Interviewer: Our target is a YCII-related domain-containing protein from Actinomarinicola tropica, possibly just one domain of it.

Its sequence is: MYLVTLEITDPTHAGAHAPGHAAWIDRGVEDGVFLLVGSVPGRGGAILARRTSEATLSARVHQDPFVAHGVATPTITEIVPSRIHPELAAAVGR

The starting nanobody is: QVQLQESGGGLVQPGGSLRLSCAASGDFSSSTIVGWYRQAPGHQRELVAVKISEDRATYTESVKGRFTISRDNARKMVYLQMNSLKPEDTAVYYCNAKVSRRRGRTIKFKAYWGQGTQVTVSS

Backbone model:
Amino acid sequence: MYLVTLEITDPTHAGAHAPGHAAWIDRGVEDGVFLLVGSVPGRGGAILARRTSEATLSARVHQDPFVAHGVATPTITEIVPSRIHPELAAAVGR
Amino acid sequence: QVQLQESGGGLVQPGGSLRLSCAASGDFSSSTIVGWYRQAPGHQRELVAVKISEDRATYTESVKGRFTISRDNARKMVYLQMNSLKPEDTAVYYCNAKVSRRRGRTIKFKAYWGQGTQVTVSS
């Protein structure tokens, strides 16, 4: 499982790329890879991703118009779950 | 570390073609994300093309159907084929590489840039 952070590093053209960014999010959710997508106020976005390899996720993240156009800078951190709330157990990709 | 060197720029008439090359050295691999950017005088640097995977690339709207990004991993080369060139394409073109850096379970990406190659399209 992975945590993707998207730090806003150059917001100059964020408005122009916001529709494509939203569509990219929707595809990740539809594909069953993005479990949770949200904002971190004052910093950017965060994504909890599953059922993907690190290489596949890296390629997916770079398709984000915010990343491709330099609006956001990504970081990918692997999470190895040690405790999972029962309501999330099936969703985390058991 | 990655070093990038562009070549293949020059003067061309409208409707002409050029092929830009970017030679990479250092930590360049098949997982490296490569792209081309351009900057005209008095403008900000803008994305032209990004090669995301072997089968996928993203292009800015103004160059779709005219420009093609490709790469040769064995030779550590990145290319931009530019067809049907217009005066609006006049700019310095920069090769870009984003290399993954692992620290434990965290991956960050570091961007590297070439020095640029001039493309001039005029009648």
């Amino acid at each position: 499982m992975y945590l993707v952070t998207l730090e806003i590093t150059d917001p100059t053209h964020a408005g122009a790329h916001a529709p494509g960014h939203a569509a990219w999010i929707d595809r990740g959710v539809e594909d069953g890879v993005f479990l949770l997508v949200g904002s971190v106020p004052g910093r950017g976005g965060a994504i909890l991703a599953r059922r993907t390899s690190e290489a596949t996720l890296s390629a997916r993240v770079h398709q984000d118009p915010f990343v491709a156009h330099g609006v956001a800078t990504p970081t990918i951190t692997e999470i190895v779950p040690s405790r999972i709330h029962p309501e999330l157990a099936a969703a985390v990709g058991r | 570390q990655v070093q990038l060197q562009e070549s293949g720029g020059g003067l061309v008439q409208p409707g002409g073609s050029l092929r830009l090359s970017c030679a990479a050295s250092g930590d360049f691999s098949s997982s490296t994300i490569v792209g081309w950017y351009r900057q005209a005088p008095g403008h900000q640097r803008e994305l032209v093309a990004v090669k995301i995977s072997e089968d996928r690339a993203t292009y800015t709207e103004s160059v779709k159907g005219r420009f093609t990004i490709s790469r040769d991993n064995a030779r550590k080369m990145v290319y931009l084929q530019m067809n049907s060139l217009k005066p609006e394409d006049t700019a310095v073109y920069y090769c870009n590489a984003k290399v993954s850096r692992r620290r434990g379970r965290t991956i960050k990406f570091k961007a590297y840039w070439g020095q640029g190659t001039q493309v001039t399209v005029s009648s």

Where is the site?

Designer: Mainly on the target's helical stretch from Glu54 to His69 and its strand from Pro74 to Glu78, with His13 to one side. Numbering is sequential along each chain, not by an antibody scheme. All structures and binding changes here come from computer prediction, not measurement. Each mutant is compared with the template, the best design so far.

Interviewer: Is the effect of S100P+F109W on affinity positive, negative or null?

Designer: Positive, by prediction, so this becomes the template. In CDR3, Phe109 rests against the target's His62, Pro74 and Ile76. Tryptophan keeps those and also reaches the target's Ser58, plausibly filling the space between helix and strand better. Position 100 has no stable contact either way, though proline might stiffen the loop. The mutations come together, so neither gets sole credit.

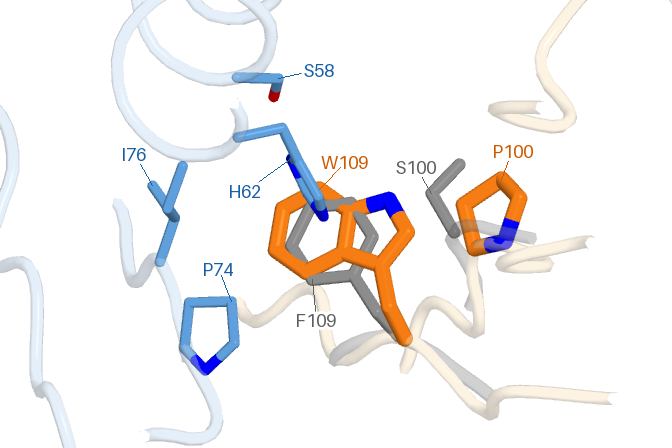
F109W and S100P with the target's Ser58, His62, Pro74 and Ile76; close-ups show old side chains gray, new ones orange and target residues blue. Only one of the repeated predictions is pictured each time, with dashes for its possible hydrogen bonds; a bond that most other predictions lack is treated as absent in the text.

Interviewer: Does I33T reduce the binder's affinity?

Designer: Yes, it is predicted to, so Ile33 stays. Both side chains at this CDR1 position touch the target's His62. Threonine is smaller and more polar, and perhaps covers the ring less well.

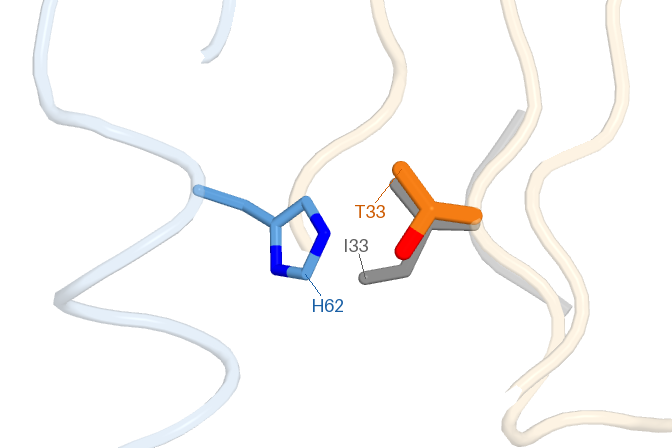
I33T beside the target's His62.

Interviewer: Is the I107F mutant an upgrade or a downgrade?

Designer: A predicted downgrade, and it is dropped. In CDR3, Ile107 lies against the target's Glu54 and makes a backbone hydrogen bond with its Ile76. Phenylalanine keeps both and adds packing against Ile76, so the contacts don't explain the loss. Isoleucine's branched shape may better suit a segment that pairs with a strand.

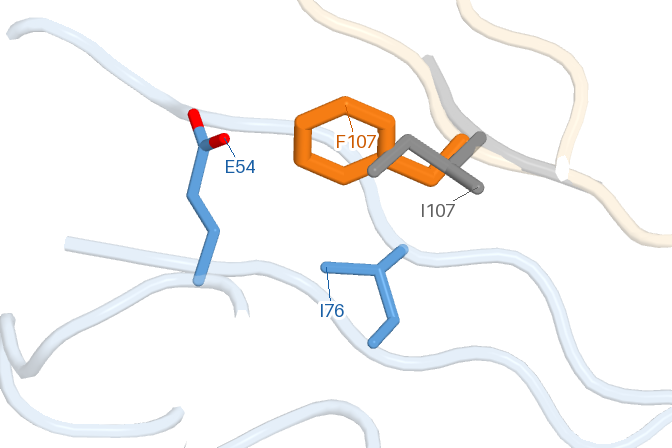
I107F with the target's Glu54 and Ile76.

Interviewer: Is A57T likely to make the binder stickier?

Designer: Yes, stickier in the prediction, and Thr57 joins the template. Neither residue at this CDR2 position holds a contact with the target, so any benefit is presumably indirect, perhaps through the loop's shape.

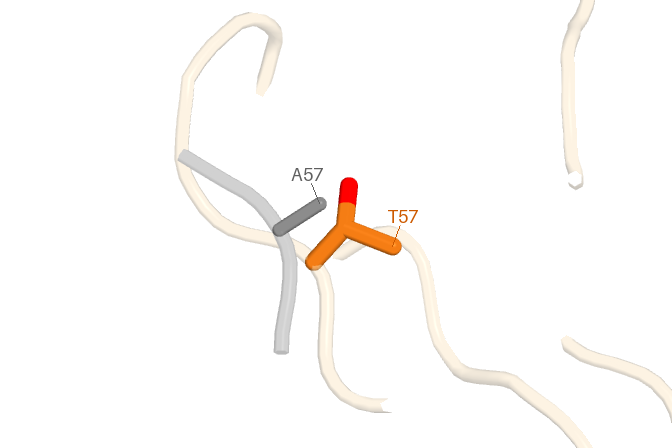
A57T, with no target residue near enough to draw.

Interviewer: I'm worried R105T+K108P might wreck binding. Should I be?

Designer: Yes, binding is predicted to worsen sharply, and the template stands. In CDR3, Arg105 grips the target's Glu78 through a salt bridge, packing and a backbone hydrogen bond, while Lys108 leans on the target's Thr75. The mutant has no reliable placement, so its contacts can't be read. Threonine removes the charge and proline could distort the strand pairing; either or both may be responsible.

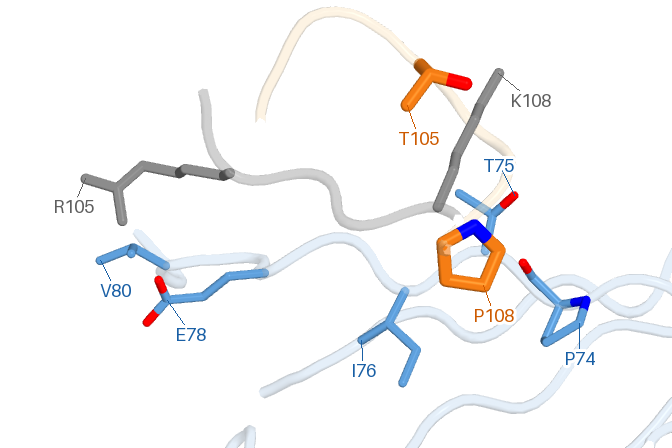
R105T and K108P, superimposed on the template, with the target's Pro74, Thr75, Ile76, Glu78 and Val80.

Interviewer: I only have budget for mutants that improve binding. Does I52M qualify?

Designer: It doesn't; predicted binding is about flat, so Ile52 stays. This CDR2 residue touches the target's Ala59, His62 and Gln63, and methionine trades Gln63 for Ser58. Elsewhere, the binder's Tyr37 and Arg45 gain contacts with the target's His69, and its Lys98 with His62. Meanwhile the binder's Gln44 leaves His13, and its Arg56 loses a hydrogen bond to Gln63. The changes seem to cancel.

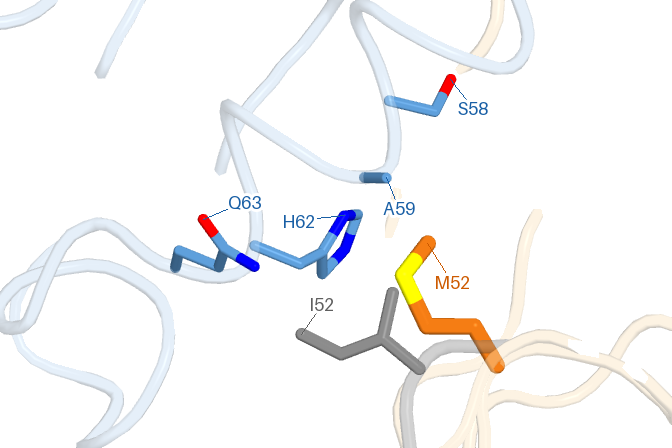
I52M with the target's Ser58, Ala59, His62 and Gln63.

Interviewer: Which way does I52L+T106H move affinity, if at all?

Designer: The predicted effect is roughly null, and neither is kept. Leu52 holds the target's His62 and Gln63 but loses Ala59. In CDR3, His106 preserves threonine's hydrogen bond to the target's Thr77 and takes over the Thr75 contact from the binder's Lys108. The binder's Gln44 again leaves His13, while its Tyr37 and Lys98 gain packing. It looks like another even exchange.

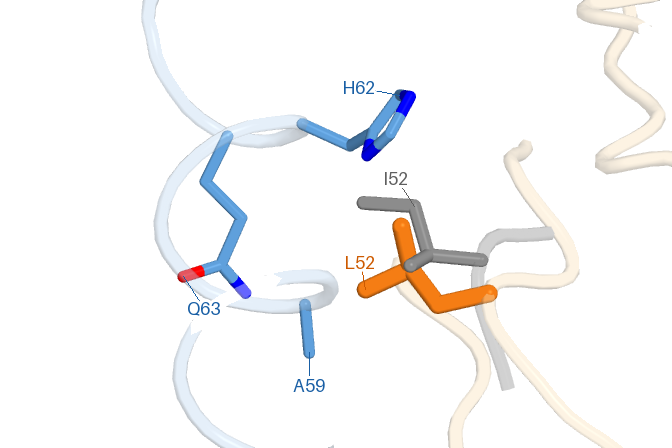
I52L with the target's Ala59, His62 and Gln63.

Interviewer: Does K108V reduce affinity?

Designer: No, predicted affinity stays about as is, and so does the template. Valine rests against the target's Thr75 just as lysine does, suggesting that this contact needs no positive charge.

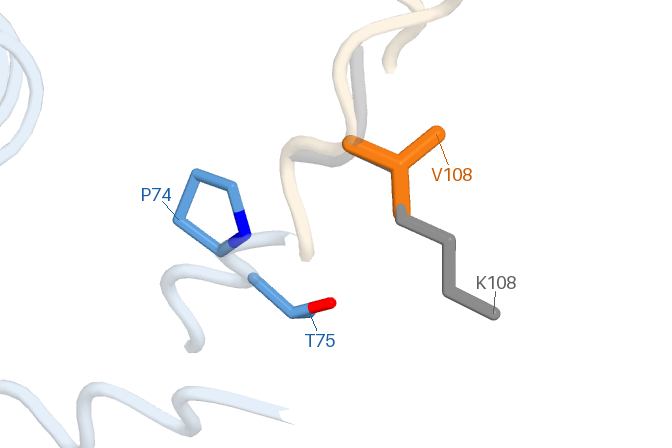
K108V with the target's Pro74 and Thr75.

Interviewer: For binding, is T58I an upgrade or a downgrade?

Designer: A predicted upgrade, and it enters the template. The binder's Thr58, in CDR2, has no lasting contact, whereas isoleucine reaches the target's Gln63. Its larger, nonpolar side chain probably settles against the glutamine's carbon stem.

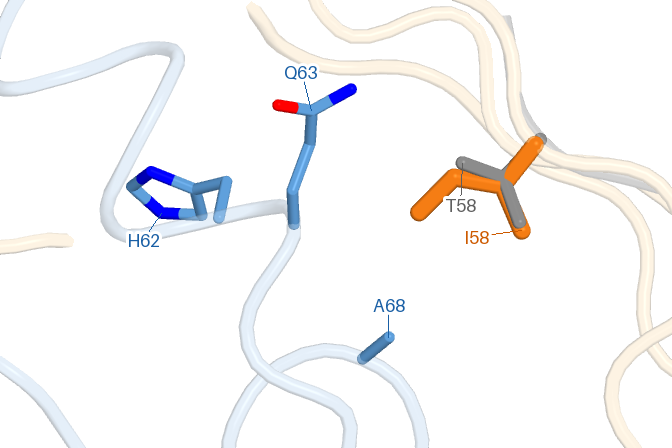
T58I with the target's His62, Gln63 and Ala68.

Interviewer: Is S53I+I107Q likely to make the binder stickier?

Designer: No, it is predicted to be far less sticky, and is discarded. The nanobody docks differently. Gln107 sits against the target's Ala23, giving up isoleucine's contacts with Glu54 and Ile76. CDR2 position 53, previously without a stable contact, grazes the target's Ala22. A polar residue at 107 may weaken the strand pairing, but the mutations can't be separated.

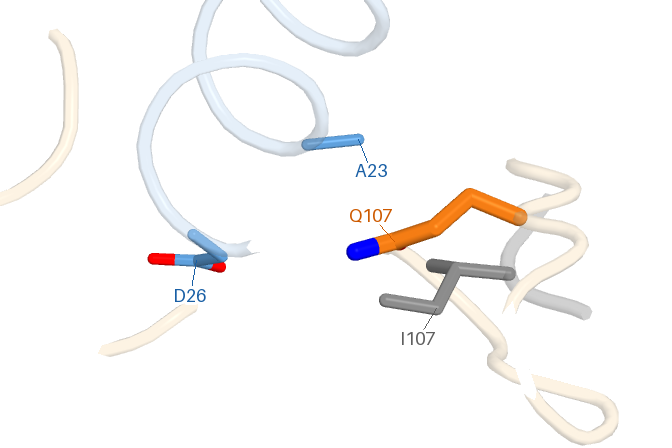
I107Q, with the binders superimposed, beside the target's Ala23 and Asp26.

Interviewer: Should I worry about I58S+R105K?

Designer: Yes, binding is predicted to worsen, so the template holds. The binder's Ser58 falls short of the target's Gln63. The binder's Arg56 also loses Gln63, and its Leu47 loses Ala68. Lys105 keeps arginine's interactions with the target's Glu78. That points toward position 58, though the lysine may contribute.

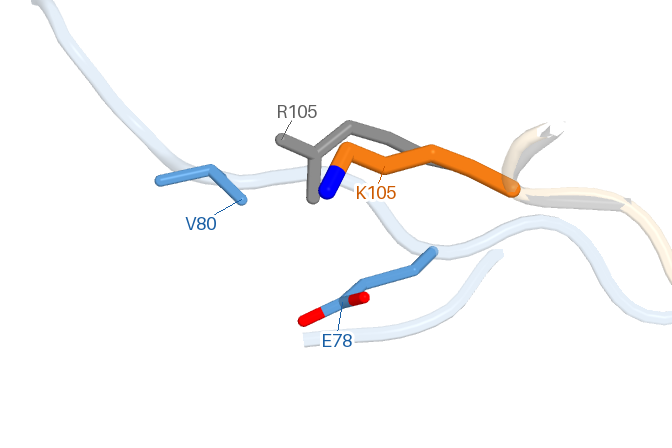
R105K with the target's Glu78 and Val80.

Interviewer: Does W109S earn a place in my budget?

Designer: It doesn't; predicted binding falls steeply, and Trp109 stays. Serine hydrogen-bonds to the target's His62, touches Pro74 and pairs with its backbone, but loses tryptophan's contacts with Ser58 and Ile76. Nearby packing shifts too. New hydrogen bonds apparently can't replace a large ring filling this space.

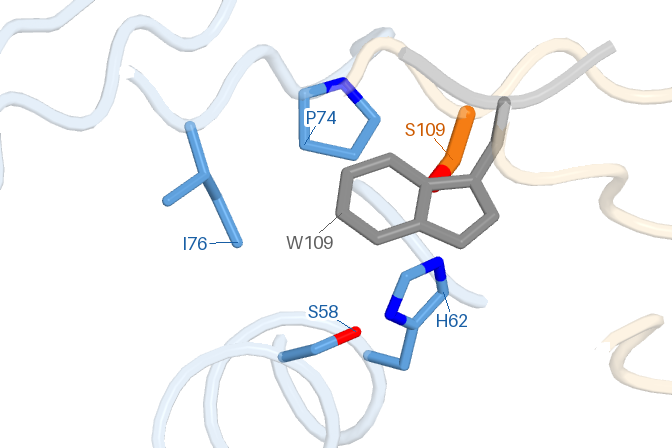
W109S with the target's Ser58, His62, Pro74 and Ile76.

Interviewer: Is the effect of R105K+I107Y positive, negative or null?

Designer: Negative, as modelled, so both are dropped. Lys105 again holds the target's Glu78. Tyr107 keeps the Glu54 contact and the backbone bond to Ile76, and adds packing against Ile76. However, the binder's Arg102 loses its salt bridge to Glu54, perhaps crowded by the ring. That would fit phenylalanine's poor showing at 107, though tyrosine isn't tested alone.

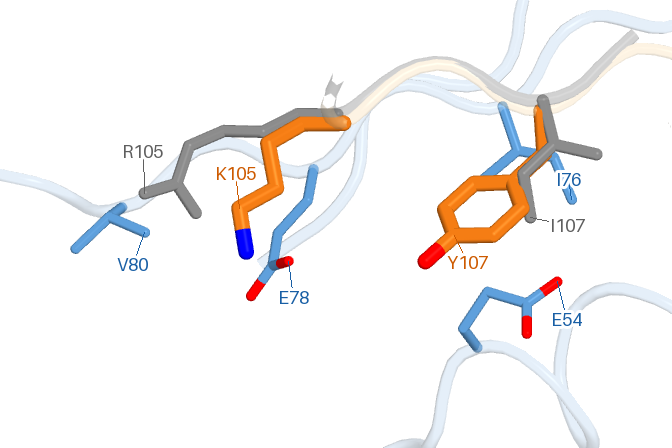
R105K and I107Y with the target's Glu54, Ile76, Glu78 and Val80.

Interviewer: Does R56K lower affinity?

Designer: No, computed affinity hardly moves, and the template keeps arginine. In CDR2, Arg56 touches the target's Ala59 and Gln63 and hydrogen-bonds to the latter. Lysine retains only the packing against Gln63, so the other interactions seem to add little.

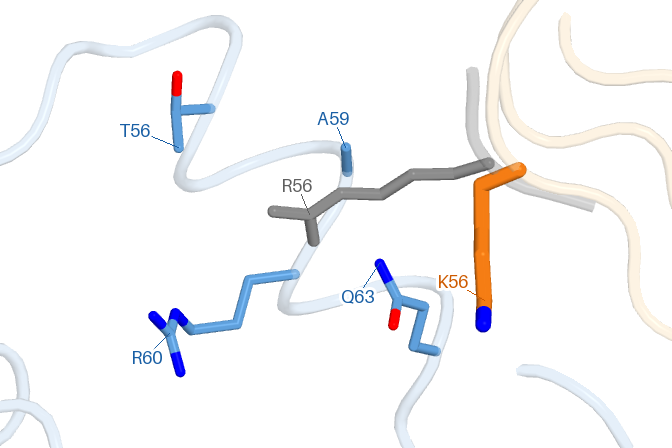
R56K with the target's Thr56, Ala59, Arg60 and Gln63.

Interviewer: Is K98N+R105Q an upgrade or a downgrade?

Designer: A large predicted downgrade, and it is set aside. In CDR3, Lys98 only brushes the target's His62, Val67 and Ala68. The mutant sits differently, with Asn98 against the target's Pro19 and Gln105 holding no stable contact. Losing the charge that pairs with the target's Glu78 is a plausible cause, but the charge at 98 disappears too.

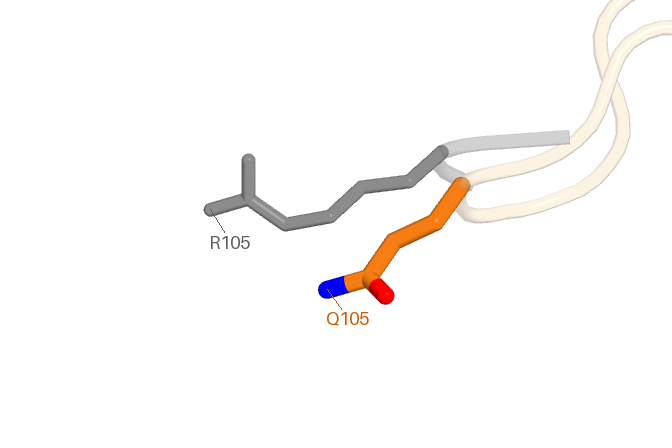
R105Q, with the binders superimposed and no target residue near enough to draw.

Interviewer: Is R56W+T106Y likely to make it stickier?

Designer: No, much less sticky by prediction, so the template is unchanged. The binder is repositioned. Trp56 abandons the target's Ala59 and Gln63 for Ile8, His21, Ser39, Gly44, Gly45 and Phe66, hydrogen-bonding to His21. Tyr106 lacks threonine's bond to the target's Thr77 and finds no lasting partner. Either ring might disturb the original fit, and a well-surrounded tryptophan need not mean a better complex.

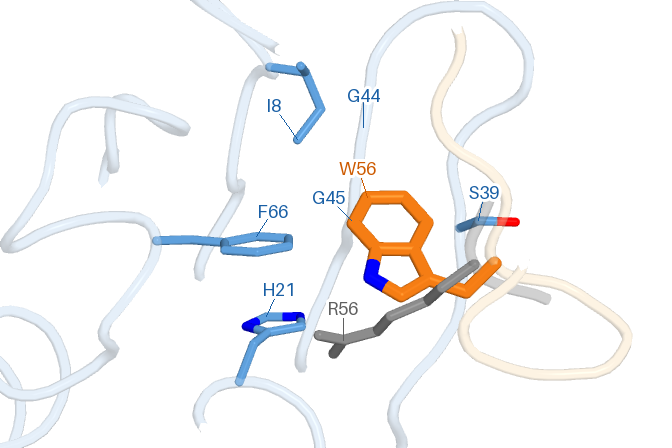
R56W, with the binders superimposed, among the target's Ile8, His21, Ser39, Gly44, Gly45 and Phe66.

Interviewer: Which design comes out best overall?

Designer: The one carrying A57T+T58I+S100P+F109W. It is predicted to bind far better than the start, with a confidently modelled interface.

Its sequence is: QVQLQESGGGLVQPGGSLRLSCAASGDFSSSTIVGWYRQAPGHQRELVAVKISEDRTIYTESVKGRFTISRDNARKMVYLQMNSLKPEDTAVYYCNAKVPRRRGRTIKWKAYWGQGTQVTVSS

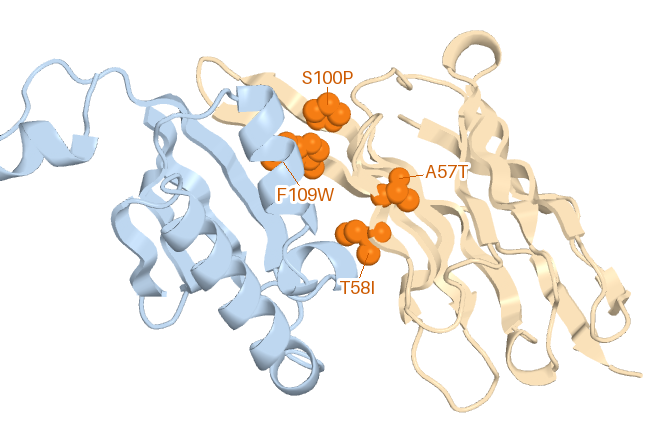
The final complex, with the target pale blue, the binder pale orange and the side chains that differ from the start as orange spheres.

Interviewer: So what does this target want from a binder?

Designer: The predictions favor a CDR3 that pairs its backbone with the target's strand at Ile76 and Glu78. They favor a large aromatic at binder position 109, between helix and strand, and isoleucine at 107. Arginines at 102 and 105 meet the target's Glu54 and Glu78, although neither is changed alone.

Along the helix, they favor nonpolar packing, with the binder's Ile33 on His62 and its Ile58 on Gln63. Thr57 helps without direct contact. Framework residues Tyr37, Gln44 and Leu47 add contacts whose importance is untested. There is some freedom in the binder, with methionine tolerated at 52, lysine at 56 and valine at 108.

The predictions disfavor serine at 109, threonine at 33 and aromatics at 107. On the weaker evidence of paired mutations, also avoid neutral residues at 105, glutamine at 107, proline at 108, serine at 58, and bulky rings at both 56 and 106.